Designing an antibody Fv against a HypC/HybG/HupF family chaperone

Target sequence: MCLGIPAKVISILDKENGTALVETGGVRREACVSLLSLQGKSINDLIGEWVLLHVGFAMAIIDQQEALDTLALIASLDGIDANND

Starting design: VH: EVQLQESGPSLVKPSQTLSLTCSVTGDSDPGVEYSWIRKFPGNKLEYMGYIFYSGETQYHPSLKSRISITRDTSKNQYYLQLNSVTTEDTATYYCARGTGEYWGQGTSVTVSS VL: DIVLTQSPATLSVTPGDSVSLSCRASQSVFKLLHWYQQKSHESPRLLIKYSDKLESGIPSRFSGSGSGTDFTLSINSVETEDFGMYFCQQDMSFPFTFGGGTKLEIK

A model of the two together, with the target as the first chain:
Amino acid sequence: MCLGIPAKVISILDKENGTALVETGGVRREACVSLLSLQGKSINDLIGEWVLLHVGFAMAIIDQQEALDTLALIASLDGIDANND
Amino acid sequence: EVQLQESGPSLVKPSQTLSLTCSVTGDSDPGVEYSWIRKFPGNKLEYMGYIFYSGETQYHPSLKSRISITRDTSKNQYYLQLNSVTTEDTATYYCARGTGEYWGQGTSVTVSS
Amino acid sequence: DIVLTQSPATLSVTPGDSVSLSCRASQSVFKLLHWYQQKSHESPRLLIKYSDKLESGIPSRFSGSGSGTDFTLSINSVETEDFGMYFCQQDMSFPFTFGGGTKLEIK
Repeated sequence: MCLGIPAKVISILDKENGTALVETGGVRREACVSLLSLQGKSINDLIGEWVLLHVGFAMAIIDQQEALDTLALIASLDGIDANND
Repeated sequence: EVQLQESGPSLVKPSQTLSLTCSVTGDSDPGVEYSWIRKFPGNKLEYMGYIFYSGETQYHPSLKSRISITRDTSKNQYYLQLNSVTTEDTATYYCARGTGEYWGQGTSVTVSS
Repeated sequence: DIVLTQSPATLSVTPGDSVSLSCRASQSVFKLLHWYQQKSHESPRLLIKYSDKLESGIPSRFSGSGSGTDFTLSINSVETEDFGMYFCQQDMSFPFTFGGGTKLEIK
């Protein structure tokens, strides 16, 4: 269940090697998207999609509502631990 | 191909709201972010915020209480609204697309009584 | 906020000289660092994205290098149209920030 973090695909950095720029919570990082099944779509069609990241790899495309719900849950858990560092 | 053009008033009085429009032509890619950036006198650039095609926005923390970035998808226009302006908001305002591959020409705004 | 410190503030050169402009980040931005040129009364123009990727349409005399905190923009054999302001920008962590700029001027 907590195996990955939702991230939005911002752009494709390298189409040949399957590298994308993704964003979660205002922080951007590089991620490998080469493991995703595109089912005949272009890698550029990932732009604007949400993916589930695990250790720098996108493991699945998830729908936006699912991603937002997951991020809201993560944020609420941080609020429960508000005195944590 | 992609062209951006800012429009709006060049003079705004303190405490009023600054409203600017970025008109975009030649861009049909819905997966792109649009940004507002301003350049103060003295060549200091500030990234004010962005809007992604899904409607998600991020605003500079110092502006969050008084900034709004919105989009009209039918007109392919992006809007900046900055409330309660002061003379320190005097700057040239730009809209930009993506990583800054395309910029508007900029619009100079003076906040003065 | 990630602070980008550019040096030198002003660089005076003769056309034909080769120059290097520095941008130092207060914390790692990995390779999410971009270089812009801005001439008087013009909008910024993207030169280099992601530290070392030359933007389409930009002359090959421009190049970039670096990762983490130390970045360099190099201009091999400066031409008269190259004079103006140069800014670095990071988009790794919001708020995204610009450096203070380097003015490249003749002489």

The target is a hydrogenase formation chaperone from Gammaproteobacteria. Residues are numbered sequentially along each chain; the binder's carry the prefix VH or VL, and those without a prefix are the target's. All structures and outcomes here come from computation and, though plausible, have not been checked by measurement.

The site is made mostly of strands and adjoining loops. In the starting design, R28 forms salt bridges with VH E33 and VL D91 and lies against VL L32 and VL F96. The backbones of VL M92 and VL F94 hydrogen bond to those of R28 and G26, respectively. VH Y50 hydrogen bonds to E23, and VH E56, also near E23, pairs with K8. VH F52 covers K8, I10 and G48, VH Y53 hydrogen bonds to the G48 backbone, and VL Y50 rests on L13. Each design is compared with the reference, the best design up to that point, beginning with the starting one.

The first design carries VL S93I and is predicted to bind more tightly. This CDR-L3 residue only grazes G26 and V27, whether serine or isoleucine. Elsewhere, VH S54 gains a hydrogen bond to Q64 and VH F52 leaves G48. The local contacts do not explain the gain, although a β-branched side chain may steady the stretch of backbone that pairs with the target on either side. This design becomes the reference.

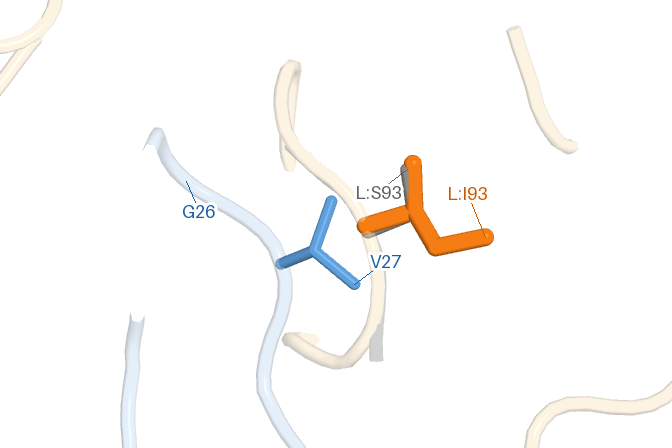
VL S93I beside G26 and V27, with the old side chain in gray, the new one in orange and target residues in blue. These views use one predicted model apiece and draw its polar contacts as dashes; the text goes by what most predictions agree on, which may be fewer bonds.

With VL F94R, predicted affinity decreases. The phenylalanine lies against G26 and bonds to it backbone to backbone. Arginine keeps both contacts and adds a salt bridge with E23, but the pose shifts. VH F52 meets G48 and VH Y53 engages I47, while the VL D91 salt bridge with R28 disappears, along with hydrogen bonds from VH S54 to Q64 and VL Y50 to S11. The new charge pair apparently does not repay this rearrangement, and a flat ring may suit the exposed glycine backbone better.

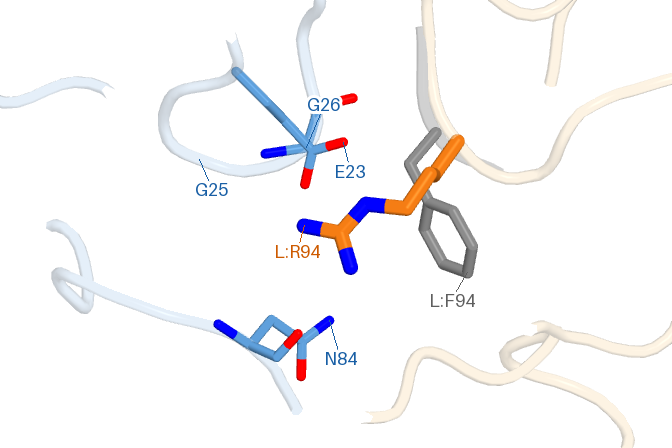
VL F94R with target residues E23, G25, G26 and N84.

The modelled interface deteriorates with VH Y50K. In CDR-H2, the tyrosine both hydrogen bonds to E23 and lies against it. Lysine makes a salt bridge with E23 instead, but brings its positive charge close to R28. Repulsion there, together with the loss of the ring, probably outweighs the attraction.

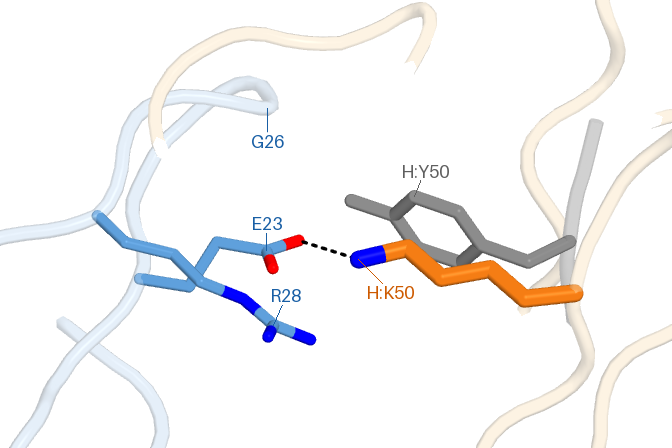
VH Y50K with target residues E23, G26 and R28.

A design with VH E33D is predicted to bind much more weakly. The CDR-H1 glutamate forms a salt bridge with R28, whereas with aspartate no reliable binding arrangement emerges, so there are no new contacts to read. The charge is the same and the side chain just one methylene shorter, which suggests that reaching R28 takes the full length of glutamate.

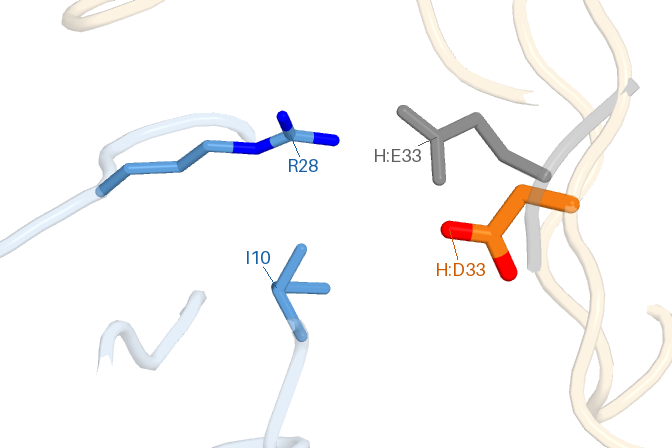
VH E33D laid onto the reference pose, with target residues I10 and R28.

Next comes VH P30L, for which predicted affinity decreases. The CDR-H1 proline has no lasting contact with the target, and leucine merely brushes I47. VH F52 regains G48, but the hydrogen bonds from VH S54 to Q64 and VL Y50 to S11 are lost. Proline restricts its backbone, so it may contribute by holding the loop in shape.

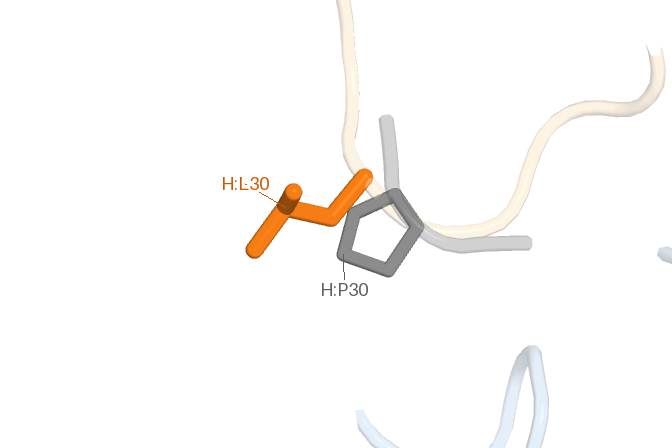
VH P30L, with the reference binder laid onto the new pose and no target residue near enough to draw.

VL L32I leaves predicted affinity essentially unchanged. In CDR-L1, leucine sits against both L21 and R28, while its isomer keeps only L21. Nonpolar contact with L21 seems sufficient here. With no gain, the reference keeps leucine.

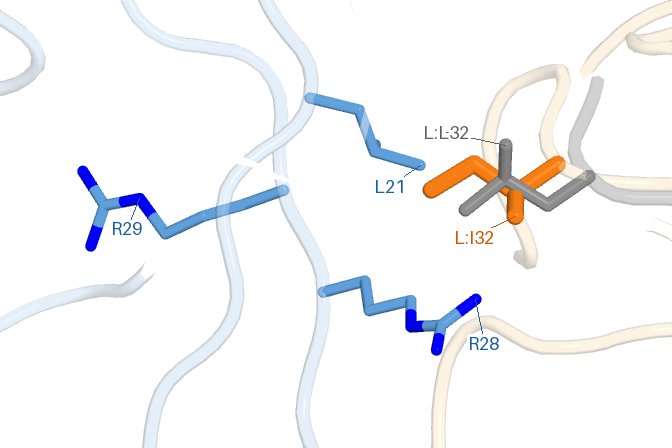
VL L32I with target residues L21, R28 and R29.

With VH F52L, the modelled interface deteriorates sharply. The reference's phenylalanine spreads across K8, I10 and E23, and the leucine design cannot be placed on the target with confidence. Leucine is also hydrophobic, so the likely requirement is a broad, flat ring that can cover I10 and the carbon portions of the charged side chains together.

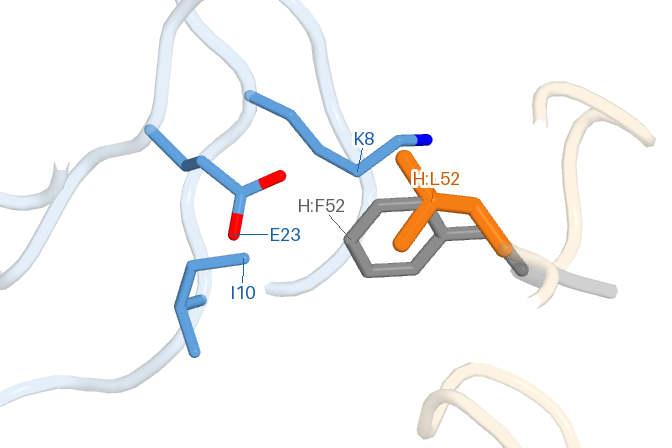
VH F52L laid onto the reference pose, with target residues K8, I10 and E23.

The design with VH D29E is predicted to bind more weakly. Aspartate in CDR-H1 makes glancing contact with I47, and glutamate makes no consistent contact at all, while VH F52 and VH Y53 settle against G48. These small differences do not account for the result; an effect on loop shape is one possibility.

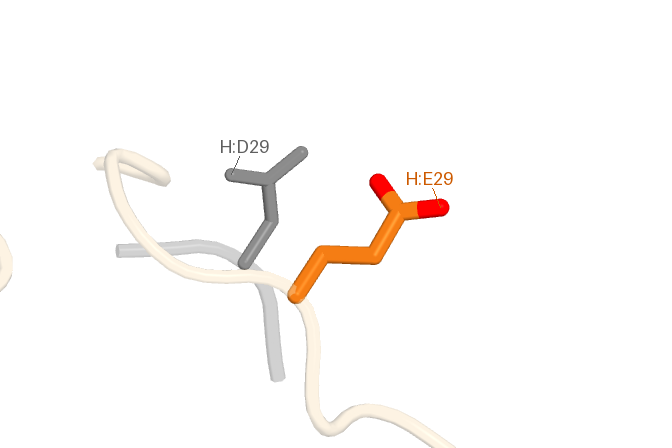
VH D29E, with the reference binder laid onto the new pose and no target residue within drawing range.

For VH Y53Q, predicted affinity increases. Although this CDR-H2 tyrosine touches G48 in the starting design, it has no persistent target contact in the reference, and neither does glutamine. The contacts therefore offer no explanation, though a smaller polar residue may sit more easily at the rim than an unengaged ring. The reference now carries VL S93I + VH Y53Q.

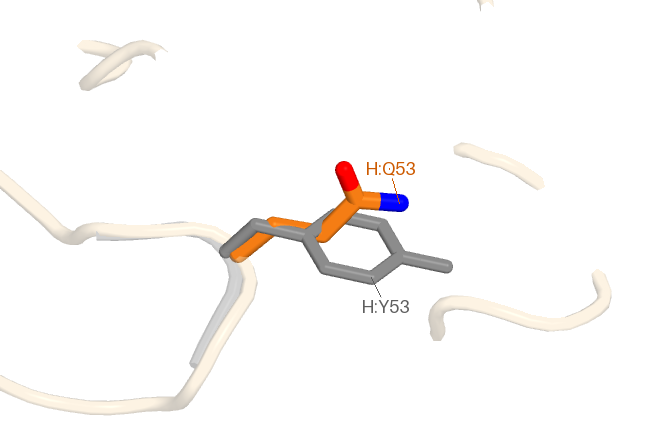
VH Y53Q, with no target residue close enough to be shown.

The modelled interface deteriorates when VL F96Y is introduced. The CDR-L3 phenylalanine lies against R28. Tyrosine preserves that contact and adds hydrogen bonds to E23, R28 and the G26 backbone, so the contacts alone would suggest a gain. A hydroxyl must shed water to enter an interface, however, and this one may also crowd polar groups that already have partners.

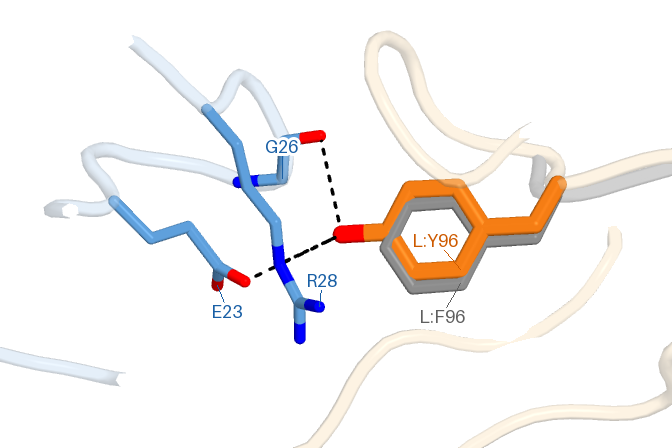
VL F96Y with target residues E23, G26 and R28.

VL M92H gives a design that is predicted to bind more tightly. Methionine contributes through a backbone-to-backbone hydrogen bond with R28. Histidine keeps it and makes a further hydrogen bond to the R28 backbone, something a methionine side chain is poorly equipped to do. This plausibly reinforces the pairing of CDR-L3 with the target strand. The reference becomes VL S93I + VH Y53Q + VL M92H.

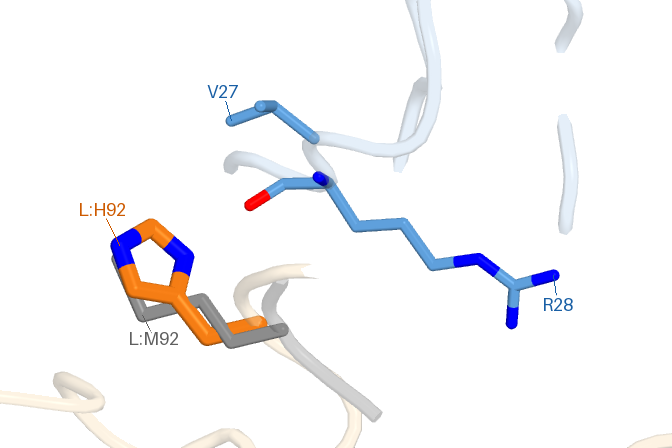
VL M92H with target residues V27 and R28.

With VL D91Q, predicted affinity stays about level. The aspartate's salt bridge with R28 gives way to a faint touch from glutamine, and VH Y50 no longer lies against E23. This salt bridge appears dispensable, perhaps because VH E33 still answers the arginine's charge. It also makes the loss of that bridge a doubtful explanation for the VL F94R result. The reference retains aspartate.

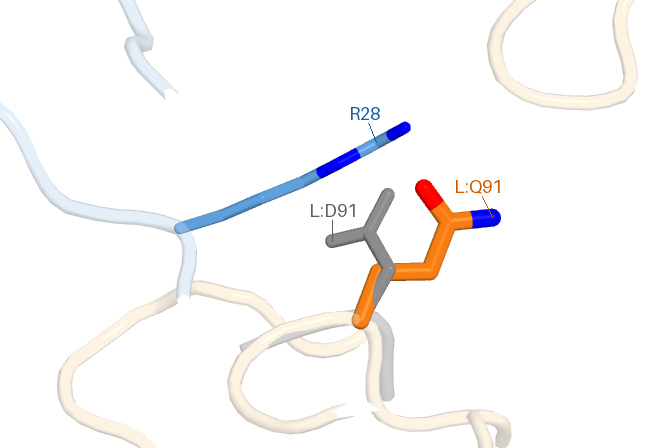
VL D91Q beside target residue R28.

VL I93S restores the starting residue, and predicted affinity decreases. Both side chains again only skim G26 and V27, and VH Y50 loses its packing against E23. That same loss accompanies the neutral VL D91Q, so it is an unconvincing cause. Isoleucine is now favored in two different backgrounds, consistent with an indirect role in shaping CDR-L3, and it stays.

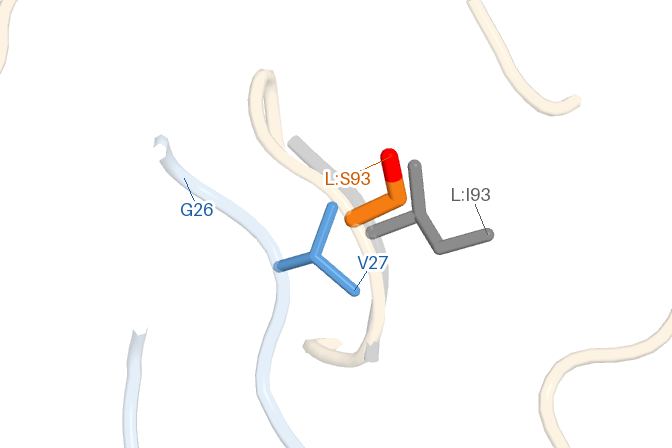
VL I93S with target residues G26 and V27.

VL F96Y, made this time on the reference containing VL H92, is predicted to bind more weakly. Like phenylalanine, the tyrosine rests on R28. It adds hydrogen bonds to E23 and R28, though now none to G26, and VH Y50 stops packing against E23. The repeated result supports the inference that a hydroxyl here costs more than its bonds return.

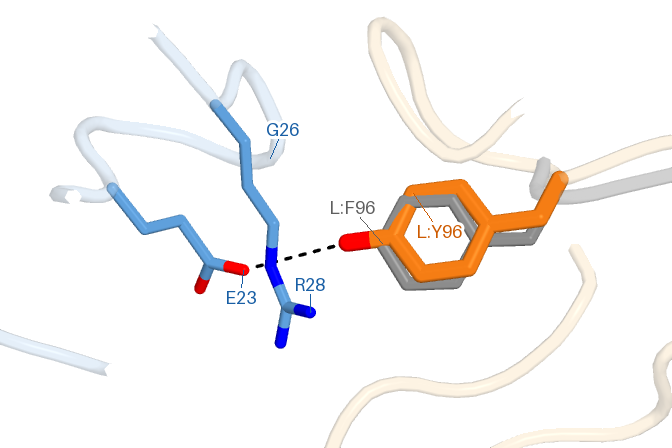
VL F96Y in the updated background, with target residues E23, G26 and R28.

The modelled interface deteriorates with VH Y50A. Alanine gives up the tyrosine's hydrogen bond and packing with E23 and makes no stable contact of its own. VH Q58 picks up a hydrogen bond to E23, evidently without making up the difference. Since both lysine and alanine fall short, the position seems to need the ring's bulk along with an uncharged hydrogen bond donor.

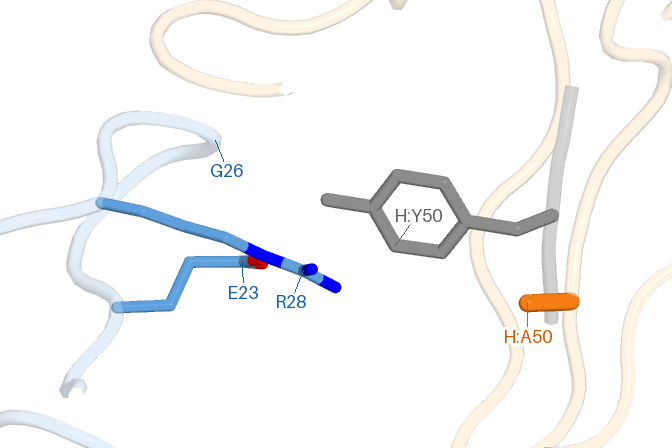
VH Y50A with target residues E23, G26 and R28.

The best design overall carries VH Y53Q + VL M92H + VL S93I. It is predicted to bind far more tightly than the starting design, with moderate confidence in the modelled interface.

Final design: VH: EVQLQESGPSLVKPSQTLSLTCSVTGDSDPGVEYSWIRKFPGNKLEYMGYIFQSGETQYHPSLKSRISITRDTSKNQYYLQLNSVTTEDTATYYCARGTGEYWGQGTSVTVSS VL: DIVLTQSPATLSVTPGDSVSLSCRASQSVFKLLHWYQQKSHESPRLLIKYSDKLESGIPSRFSGSGSGTDFTLSINSVETEDFGMYFCQQDHIFPFTFGGGTKLEIK

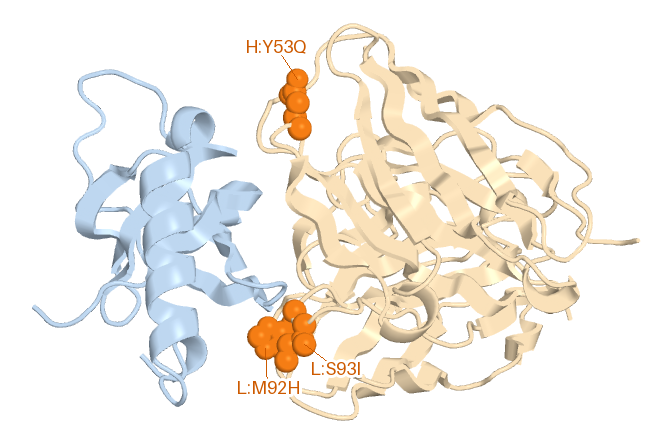
The final complex, with the target in pale blue, the binder in pale orange and side chains that differ from the start as orange spheres.

For this target, the predictions favor a binder built around R28 and the K8, I10 and E23 surface. The most sensitive positions tested are VH 33, which needs glutamate's reach to R28, and VH 52, which needs a broad ring over K8 and I10. E23 is best served by tyrosine at VH 50, and R28 by a ring without a hydroxyl at VL 96. Along G26 to R28, the models prefer backbone pairing with CDR-L3, with histidine at VL 92, isoleucine at VL 93 and phenylalanine at VL 94. Away from close contact, they favor glutamine at VH 53 and the original VH D29 and VH P30. VL 32 accepts leucine or isoleucine against L21, and VL 91 tolerates glutamine in place of its acid.

The predictions argue against shortening VH E33, removing the rings at VH 50 and VH 52, or aiming positive charges at E23 from VH 50 or VL 94. An added salt bridge or hydrogen bond is not in itself a reason to expect tighter binding: the favored addition here bonds to the R28 backbone while leaving the existing pairing intact.